Target, the KH domain of human ankyrin repeat and KH domain-containing protein 1: RRSKKLSVPASVVSRIMGRGGCNITAIQDVTGAHIDVDKQKDKNGERMITIRGGTESTRYAVQLI

Starting antibody Fv, numbered sequentially along each chain: VH: DVQLQESGPGLVKPSQSLSLTCTVTGYSDSFLVLWNWIRQFPGNELEWMGYILYGGSTFYNPSLKSRISITRDTSKNQFFLQLNPVTTEDTATYYCARFQFGEFLSIYWGQGTLVTVSA VL: DIKMTQSPSLMSASPGEKVTMTCSASSSVRAVYWYQQKPRSSPKPWIYLASNLASGVPARFSGSGSGTSYSLTISSMEAEDAATYYCQQLLFTGQTFGAGTKLEIK

The two are predicted to dock like this:
Amino acid sequence: RRSKKLSVPASVVSRIMGRGGCNITAIQDVTGAHIDVDKQKDKNGERMITIRGGTESTRYAVQLI
Amino acid sequence: DVQLQESGPGLVKPSQSLSLTCTVTGYSDSFLVLWNWIRQFPGNELEWMGYILYGGSTFYNPSLKSRISITRDTSKNQFFLQLNPVTTEDTATYYCARFQFGEFLSIYWGQGTLVTVSA
Amino acid sequence: DIKMTQSPSLMSASPGEKVTMTCSASSSVRAVYWYQQKPRSSPKPWIYLASNLASGVPARFSGSGSGTSYSLTISSMEAEDAATYYCQQLLFTGQTFGAGTKLEIK
Repeated sequence: RRSKKLSVPASVVSRIMGRGGCNITAIQDVTGAHIDVDKQKDKNGERMITIRGGTESTRYAVQLI
Repeated sequence: DVQLQESGPGLVKPSQSLSLTCTVTGYSDSFLVLWNWIRQFPGNELEWMGYILYGGSTFYNPSLKSRISITRDTSKNQFFLQLNPVTTEDTATYYCARFQFGEFLSIYWGQGTLVTVSA
Repeated sequence: DIKMTQSPSLMSASPGEKVTMTCSASSSVRAVYWYQQKPRSSPKPWIYLASNLASGVPARFSGSGSGTSYSLTISSMEAEDAATYYCQQLLFTGQTFGAGTKLEIK
């Protein structure tokens, strides 16, 4: 099992989430990874994304993003 | 507008290698995109063959895993299919397709190219 | 590997009739995608994420379903709707297509 953390701008979060979360659901389906988006911004106004899953799923999710 | 065009030989002999190129034009955004190869057999059955990601990772249909390779050349906006070795059962129309995740899934298919595998 | 079973494989409808075709998955999927294909043409995206119509698709089409059971409906058949319709799933275990439902006009 792997966990990867990425800090990204809010505009990137919006694109990953999609309307009503439809896009993040599809991304999780295609990659097999689970993706959590932190509700709180960090000190730089970015948000943390945590990607969890098997080694291949996590790698695919990171590369897709 | 994204456009995809398949190219390559239309006739290949059994036991040899099938090589196809997908050329992408109008491409402006590679965020959240799968670059796919899909084929349609005589009799109209569709089979997903595999995809390549912008970062270069590939995922292949398990039924083809020993014979398939998908690669890309970002400098020419092209990606490629190799299938080796082929048999007459690989006769099909081959499509490249771009699946992009956005507000909704955007899907563009090429026009398709018929490849006949025949002695 | 998730098998997509489309039913019926062939059907006919008269102009104005309601048409419903189904797509069943061997395991739960999050959504199904539908394509329309006419002879000598590539498949065209028709319905995204089970229920969203692609650009240019007439409003008489609708899609529904969840889990393992999905359907495509035409509220009133028109001659131009005669085509083969395919469903697809995109899970990480591999993408699969149904064998298609051929819809003919009576």

All structures and binding outcomes here are computed, and none has been tested by experiment.

## Trial 1

With heavy-chain F31W/W35D/F104Y and light-chain L91R, the binder is expected to bind much more tightly than the starting design. In CDR-H3, Tyr104 packs against and hydrogen-bonds to target Arg19, where phenylalanine made no lasting contact. In CDR-H1, Trp31 keeps target Val12 and Arg15 but loses Ile16 and Ile65, and position 35 stays off the interface. Light-chain Arg91 only grazes target Asp29 and Val30. The Arg19 contact may help, but no change is isolated. All four carry forward in the reference, the best design so far.

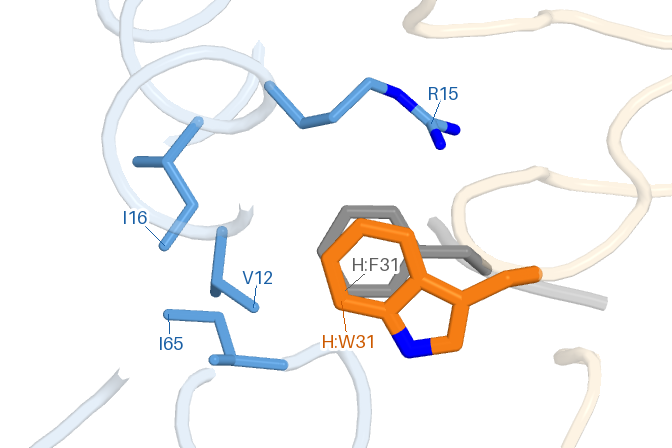
Heavy-chain F31W with target Val12, Arg15, Ile16 and Ile65, showing the old side chain in gray, the new in orange and the target in blue. Here and below, any dashes link polar atoms that lie close in one sampled model; the description keeps to bonds found in a majority of the models.

## Trial 2

For heavy-chain Y104W, predicted binding is lower than for the reference. Tryptophan lies against target Cys22, giving up tyrosine's packing and hydrogen bond with Arg19. The bulkier ring may fit poorly beside that loop arginine. Tyr104 stays.

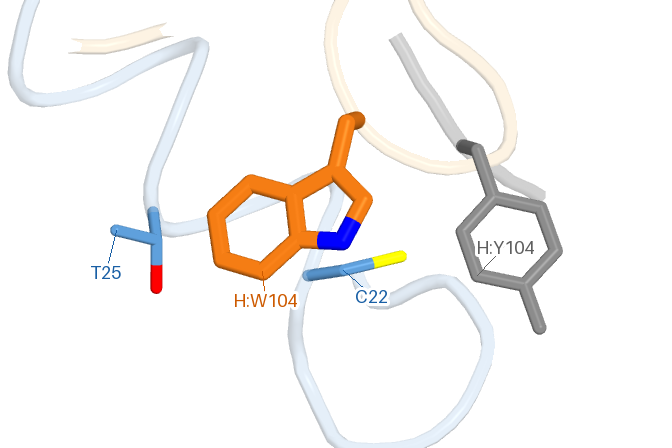
Heavy-chain Y104W with target Cys22 and Thr25, the old binder overlaid on the new pose.

## Trial 3

According to the structural model, heavy-chain D29Q leaves binding essentially unaffected. The CDR-H1 aspartate forms a salt bridge with target Arg15, whereas neutral glutamine merely brushes it. Either the bridge is worth little or new light-chain contacts with target Gln28, Asp29 and Ser57 compensate. The reference is unchanged.

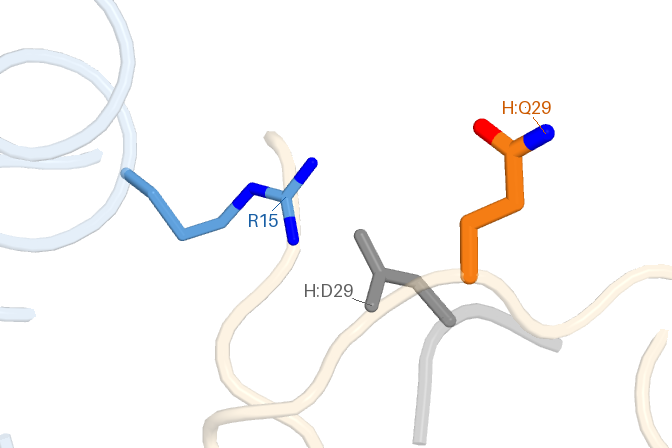
Heavy-chain D29Q with target Arg15.

## Trial 4

With heavy-chain W31Y, the modelled binder holds the target about as firmly. Tryptophan packs against target Val12 and Arg15, while the smaller tyrosine finds no stable contact, so that packing appears dispensable in this pose. Trp31 remains.

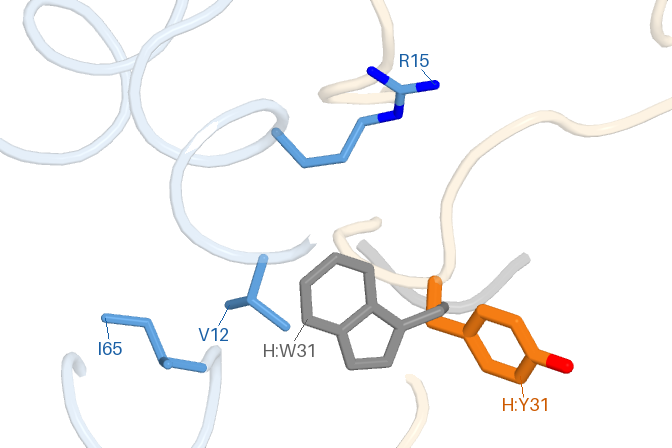
Heavy-chain W31Y with target Val12, Arg15 and Ile65.

## Trial 5

With heavy-chain Y104I and light-chain Y33K/L49V/F92K, the binder is expected to bind about as tightly. Ile104 loses the hydrogen bond to target Arg19 but still packs there, and adds Cys22. In the light chain, Lys33 loses a faint contact with target Ala26, and Val49 reaches Thr25 as well as Cys22. Lys92, in CDR-L3, trades aromatic packing on target Val30, Gly32 and Tyr60 for a salt bridge with Glu56. Gains and losses may cancel, and none of the changes is kept.

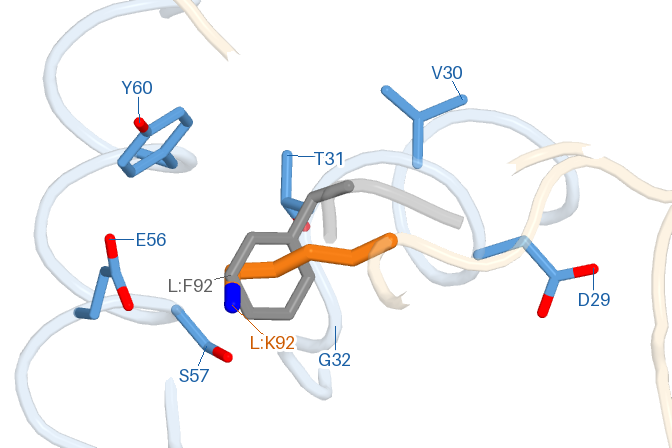
Light-chain F92K with target Asp29, Val30, Thr31, Gly32, Glu56 and Tyr60.

## Trial 6

For heavy-chain E103R, predicted binding is steady. This CDR-H3 change replaces a salt bridge to target Arg19 with a neighboring like charge, which would ordinarily be unfavorable. The backbone-to-backbone hydrogen bond with Arg19 survives, and may matter more than the charge. Glu103 stays.

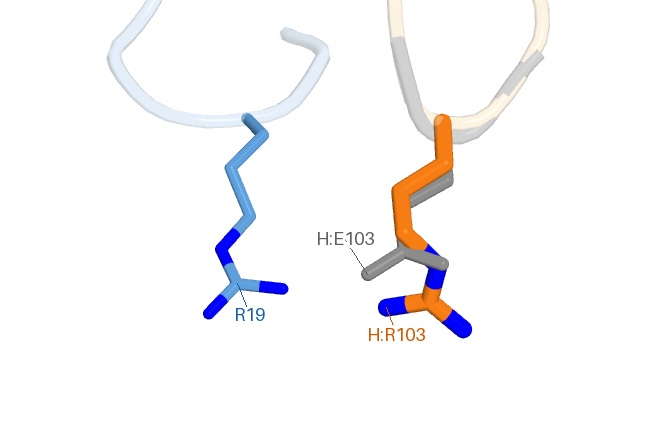
Heavy-chain E103R with target Arg19.

## Trial 7

According to the structural model, light-chain Q95R increases binding. Neither glutamine nor arginine at this CDR-L3 position makes lasting contact with the target, so the contacts do not explain the gain. Arg95 joins the reference.

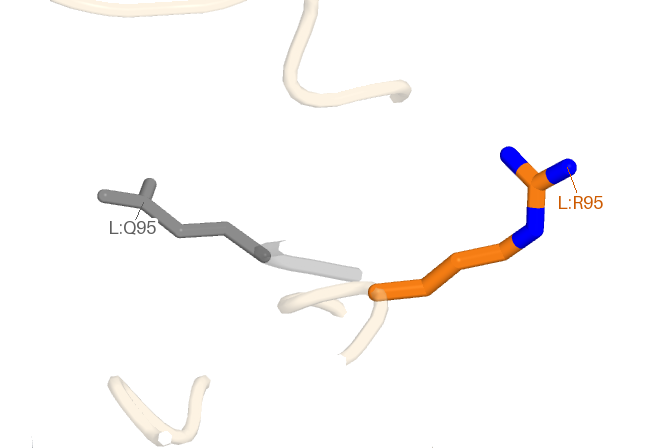
Light-chain Q95R, with no target residue close enough to draw.

## Trial 8

With heavy-chain S57I, the modelled binder holds the target far less firmly. Both side chains only graze target Gln63, but nearby in CDR-H2, Leu53 loses its packing on that residue. Heavy-chain Trp31 moves from target Val12 toward Ile16 and Ile27, and the salt bridge from heavy-chain Asp29 to target Arg15 disappears. A branched side chain may disturb CDR-H2, though the direct contacts say little. Ser57 stays.

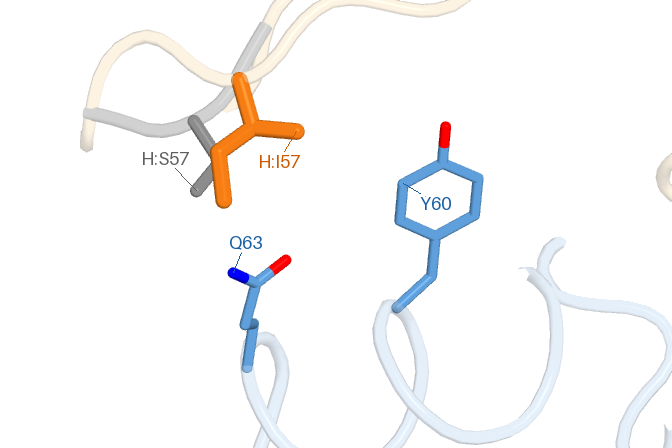
Heavy-chain S57I with target Tyr60 and Gln63.

## Trial 9

With heavy-chain F99L, the binder is expected to bind about as tightly. Neither residue at this CDR-H3 position engages the target, and new packing of heavy-chain Leu105 on target Ala26 brings no evident benefit. The reference keeps Phe99.

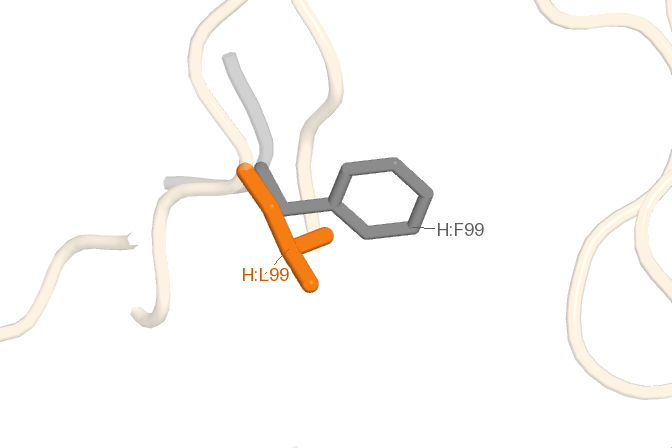
Heavy-chain F99L, with no target residue close enough to draw.

## Trial 10

For heavy-chain L34P/Y51R and light-chain Y33R/L49R, predicted binding is far lower, and the complex cannot be modelled reliably. In the reference, heavy-chain Leu34 packs on target Val30 and Tyr51 hydrogen-bonds to target Tyr60. Light-chain Leu49 covers target Cys22 and Thr25, while Tyr33 skims Ala26. Three arginines may suit these uncharged helical surfaces poorly, and proline may distort CDR-H1. The effects cannot be separated, and all four changes are dropped.

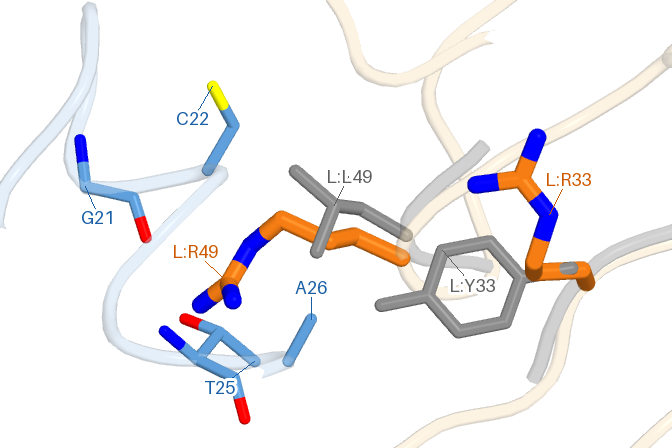
Light-chain L49R/Y33R with target Gly21, Cys22, Thr25 and Ala26, the variant overlaid on the earlier pose.

## Trial 11

According to the structural model, heavy-chain S57I with light-chain A50T sharply decreases binding. Ile57 now packs against target Gln63, which serine only grazes, and CDR-L2 position 50 stays out of contact. S57I alone gives a large loss, so it is the likely cause here despite the added packing. Neither change is kept.

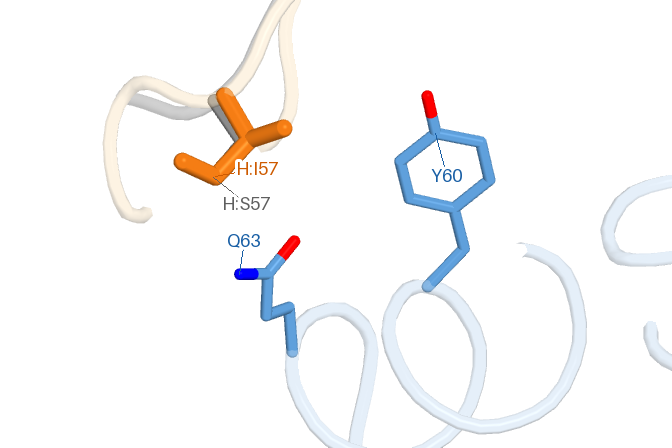
Heavy-chain S57I with target Tyr60 and Gln63.

## Trial 12

With heavy-chain Y54N/F59H, the modelled binder holds the target much more firmly. Both changes lie in CDR-H2. Position 54 makes no lasting contact either way, while His59 retains ring packing on target Tyr60 and adds a hydrogen bond that phenylalanine cannot make. That bond is a plausible contributor, although Asn54 could act indirectly.

Heavy-chain Trp31 also leaves target Val12 for Ile16 and Ile27, and hydrogen-bonds to the Arg15 backbone as the Arg15 salt bridge is lost. The same shift accompanies the loss in trial 8, so it cannot alone explain this gain. Both changes enter the reference.

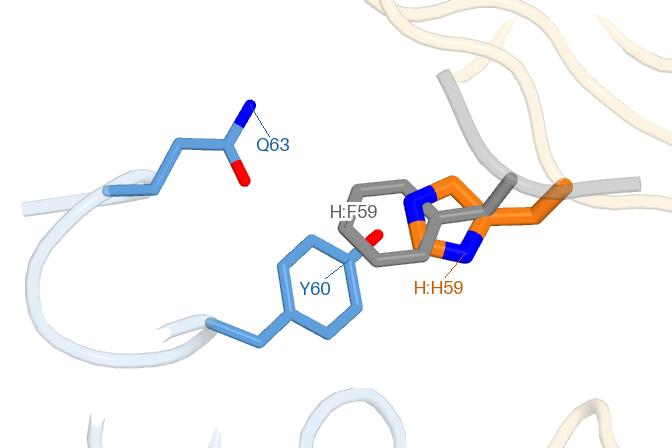
Heavy-chain F59H with target Tyr60 and Gln63.

## Trial 13

With heavy-chain S57T and light-chain V29P, the binder is expected to bind far less tightly. In the current reference Ser57 hydrogen-bonds to target Gln63, but threonine only brushes Tyr60 despite having a hydroxyl. Pro29, in CDR-L1, loses a faint contact with target Asp29. The pose shifts, breaking the hydrogen bond from heavy-chain Tyr51 to target Tyr60. Branching at position 57 may again be at fault, as may the proline. Both are discarded.

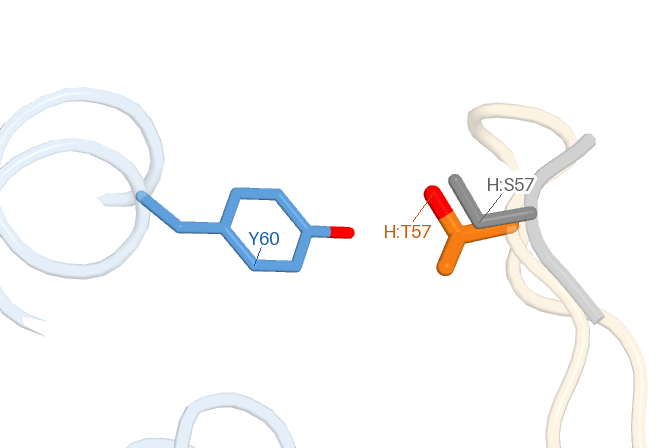
Heavy-chain S57T with target Tyr60, the old binder overlaid on the new pose.

## Trial 14

For heavy-chain S57V/F101N/Y104Q and light-chain R30K, predicted binding is far lower, with no dependable placement on the target. Valine cannot make serine's hydrogen bond to target Gln63. Two CDR-H3 rings also go: Phe101, which lies on target Asn23, Ala26 and Ile27, and Tyr104, which lies on Arg19. Lysine preserves the charge of light-chain Arg30 but may not reproduce its contacts with target Gln28, Asp29 and His34. Any of these could contribute, and the reference stands.

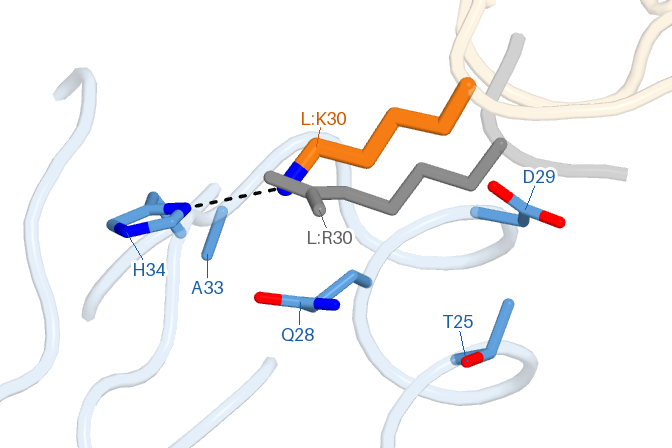
Light-chain R30K with target Thr25, Gln28, Asp29, Ala33 and His34.

## Trial 15

According to the structural model, heavy-chain W31F/H59R/Y104F with light-chain R91L greatly decreases binding. Three of these restore starting residues, and the pose shifts. Phe31 lacks the ring NH of tryptophan and loses the hydrogen bond to target Arg15. Arg59 leaves target Tyr60, while Phe104 still packs on Arg19. Light-chain Leu91 loses arginine's hydrogen bond to the backbone of target Val30. These lost anchors may together explain the drop. None of the changes is kept.

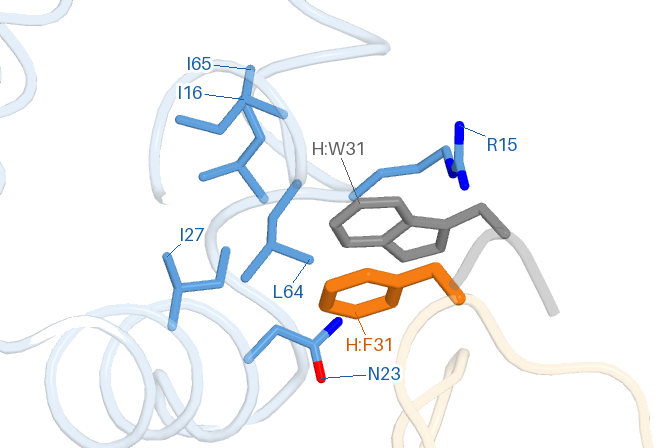
Heavy-chain W31F with target Arg15, Ile16, Asn23, Ile27, Leu64 and Ile65.

## Trial 16

With heavy-chain L34N and light-chain Y33F, the modelled binder holds the target far less firmly, and its position is uncertain. Polar asparagine replaces the leucine against target Val30, while Y33F removes a hydroxyl from a ring that only skims target Ala26. Since trial 5 tolerates lysine at light-chain position 33, Leu34 is the likelier loss, though it is never changed alone. The reference stands.

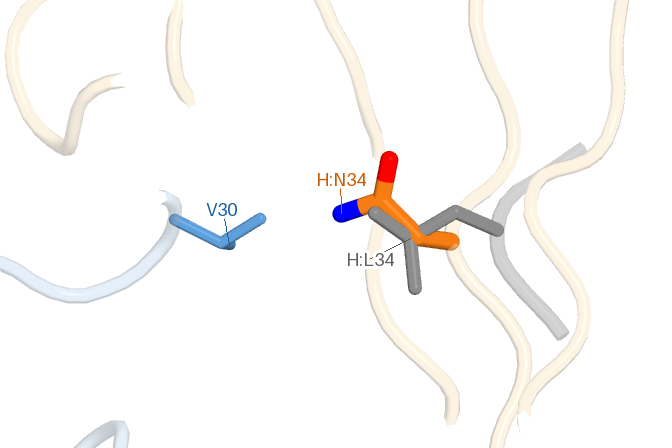
Heavy-chain L34N with target Val30.

## Trial 17

With heavy-chain L32I/L53I/F101H and light-chain L90S, the binder is expected to bind far less tightly, and no trustworthy pose emerges. In the reference both heavy-chain leucines pack on target Leu64, and Leu53 also meets Tyr60, so isoleucine may have the wrong shape. Histidine is more polar than the phenylalanine covering target Ala26 and Ile27. Light-chain Leu90 hydrogen-bonds to target Val30 through its backbone. No single cause is established, and all four changes are dropped.

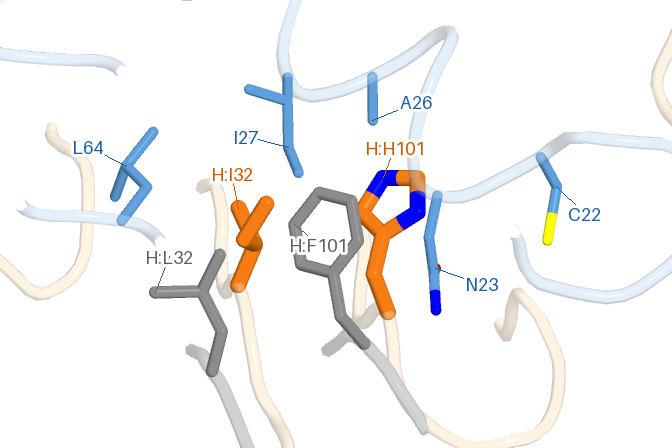
Heavy-chain F101H/L32I with target Cys22, Asn23, Ala26, Ile27 and Leu64.

## What the target favors

The best design comes from trial 12 and is predicted to bind far more tightly than the start. It carries heavy-chain F31W/W35D/Y54N/F59H/F104Y and light-chain L91R/Q95R.

Final sequence: VH: DVQLQESGPGLVKPSQSLSLTCTVTGYSDSWLVLDNWIRQFPGNELEWMGYILNGGSTHYNPSLKSRISITRDTSKNQFFLQLNPVTTEDTATYYCARFQFGEYLSIYWGQGTLVTVSA VL: DIKMTQSPSLMSASPGEKVTMTCSASSSVRAVYWYQQKPRSSPKPWIYLASNLASGVPARFSGSGSGTSYSLTISSMEAEDAATYYCQQLRFTGRTFGAGTKLEIK

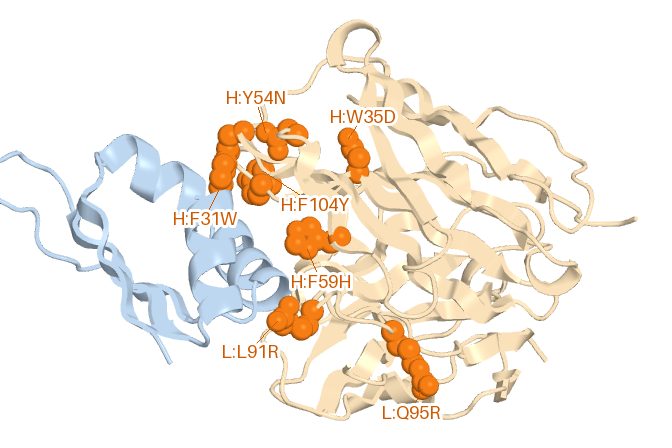
The final complex, with the target pale blue, the binder pale orange and side chains that differ from the start as orange spheres.

The predictions favor nonpolar cover for the target's helices: heavy-chain Trp31 and Phe101 around target Ile16, Ala26 and Ile27, heavy-chain Leu34 on target Val30, and heavy-chain Leu32 and Leu53 on target Leu64. Around this, they favor hydrogen bonds from heavy-chain Tyr51 and His59 to target Tyr60, from the small heavy-chain Ser57 to target Gln63, and from light-chain Arg30 and Arg91 to the target's Asp29 to His34 stretch. Most of these preferences rest on combined changes.

At heavy-chain position 104, tyrosine packed against target Arg19 is preferred to tryptophan. Salt bridges to target Arg15 and Arg19 appear optional, while light-chain Arg95 helps without a direct contact. The predictions most consistently disfavor branched side chains at heavy-chain position 57, and also count against combinations that put polar residues or proline in place of heavy-chain Leu34, or polar residues in place of Phe101.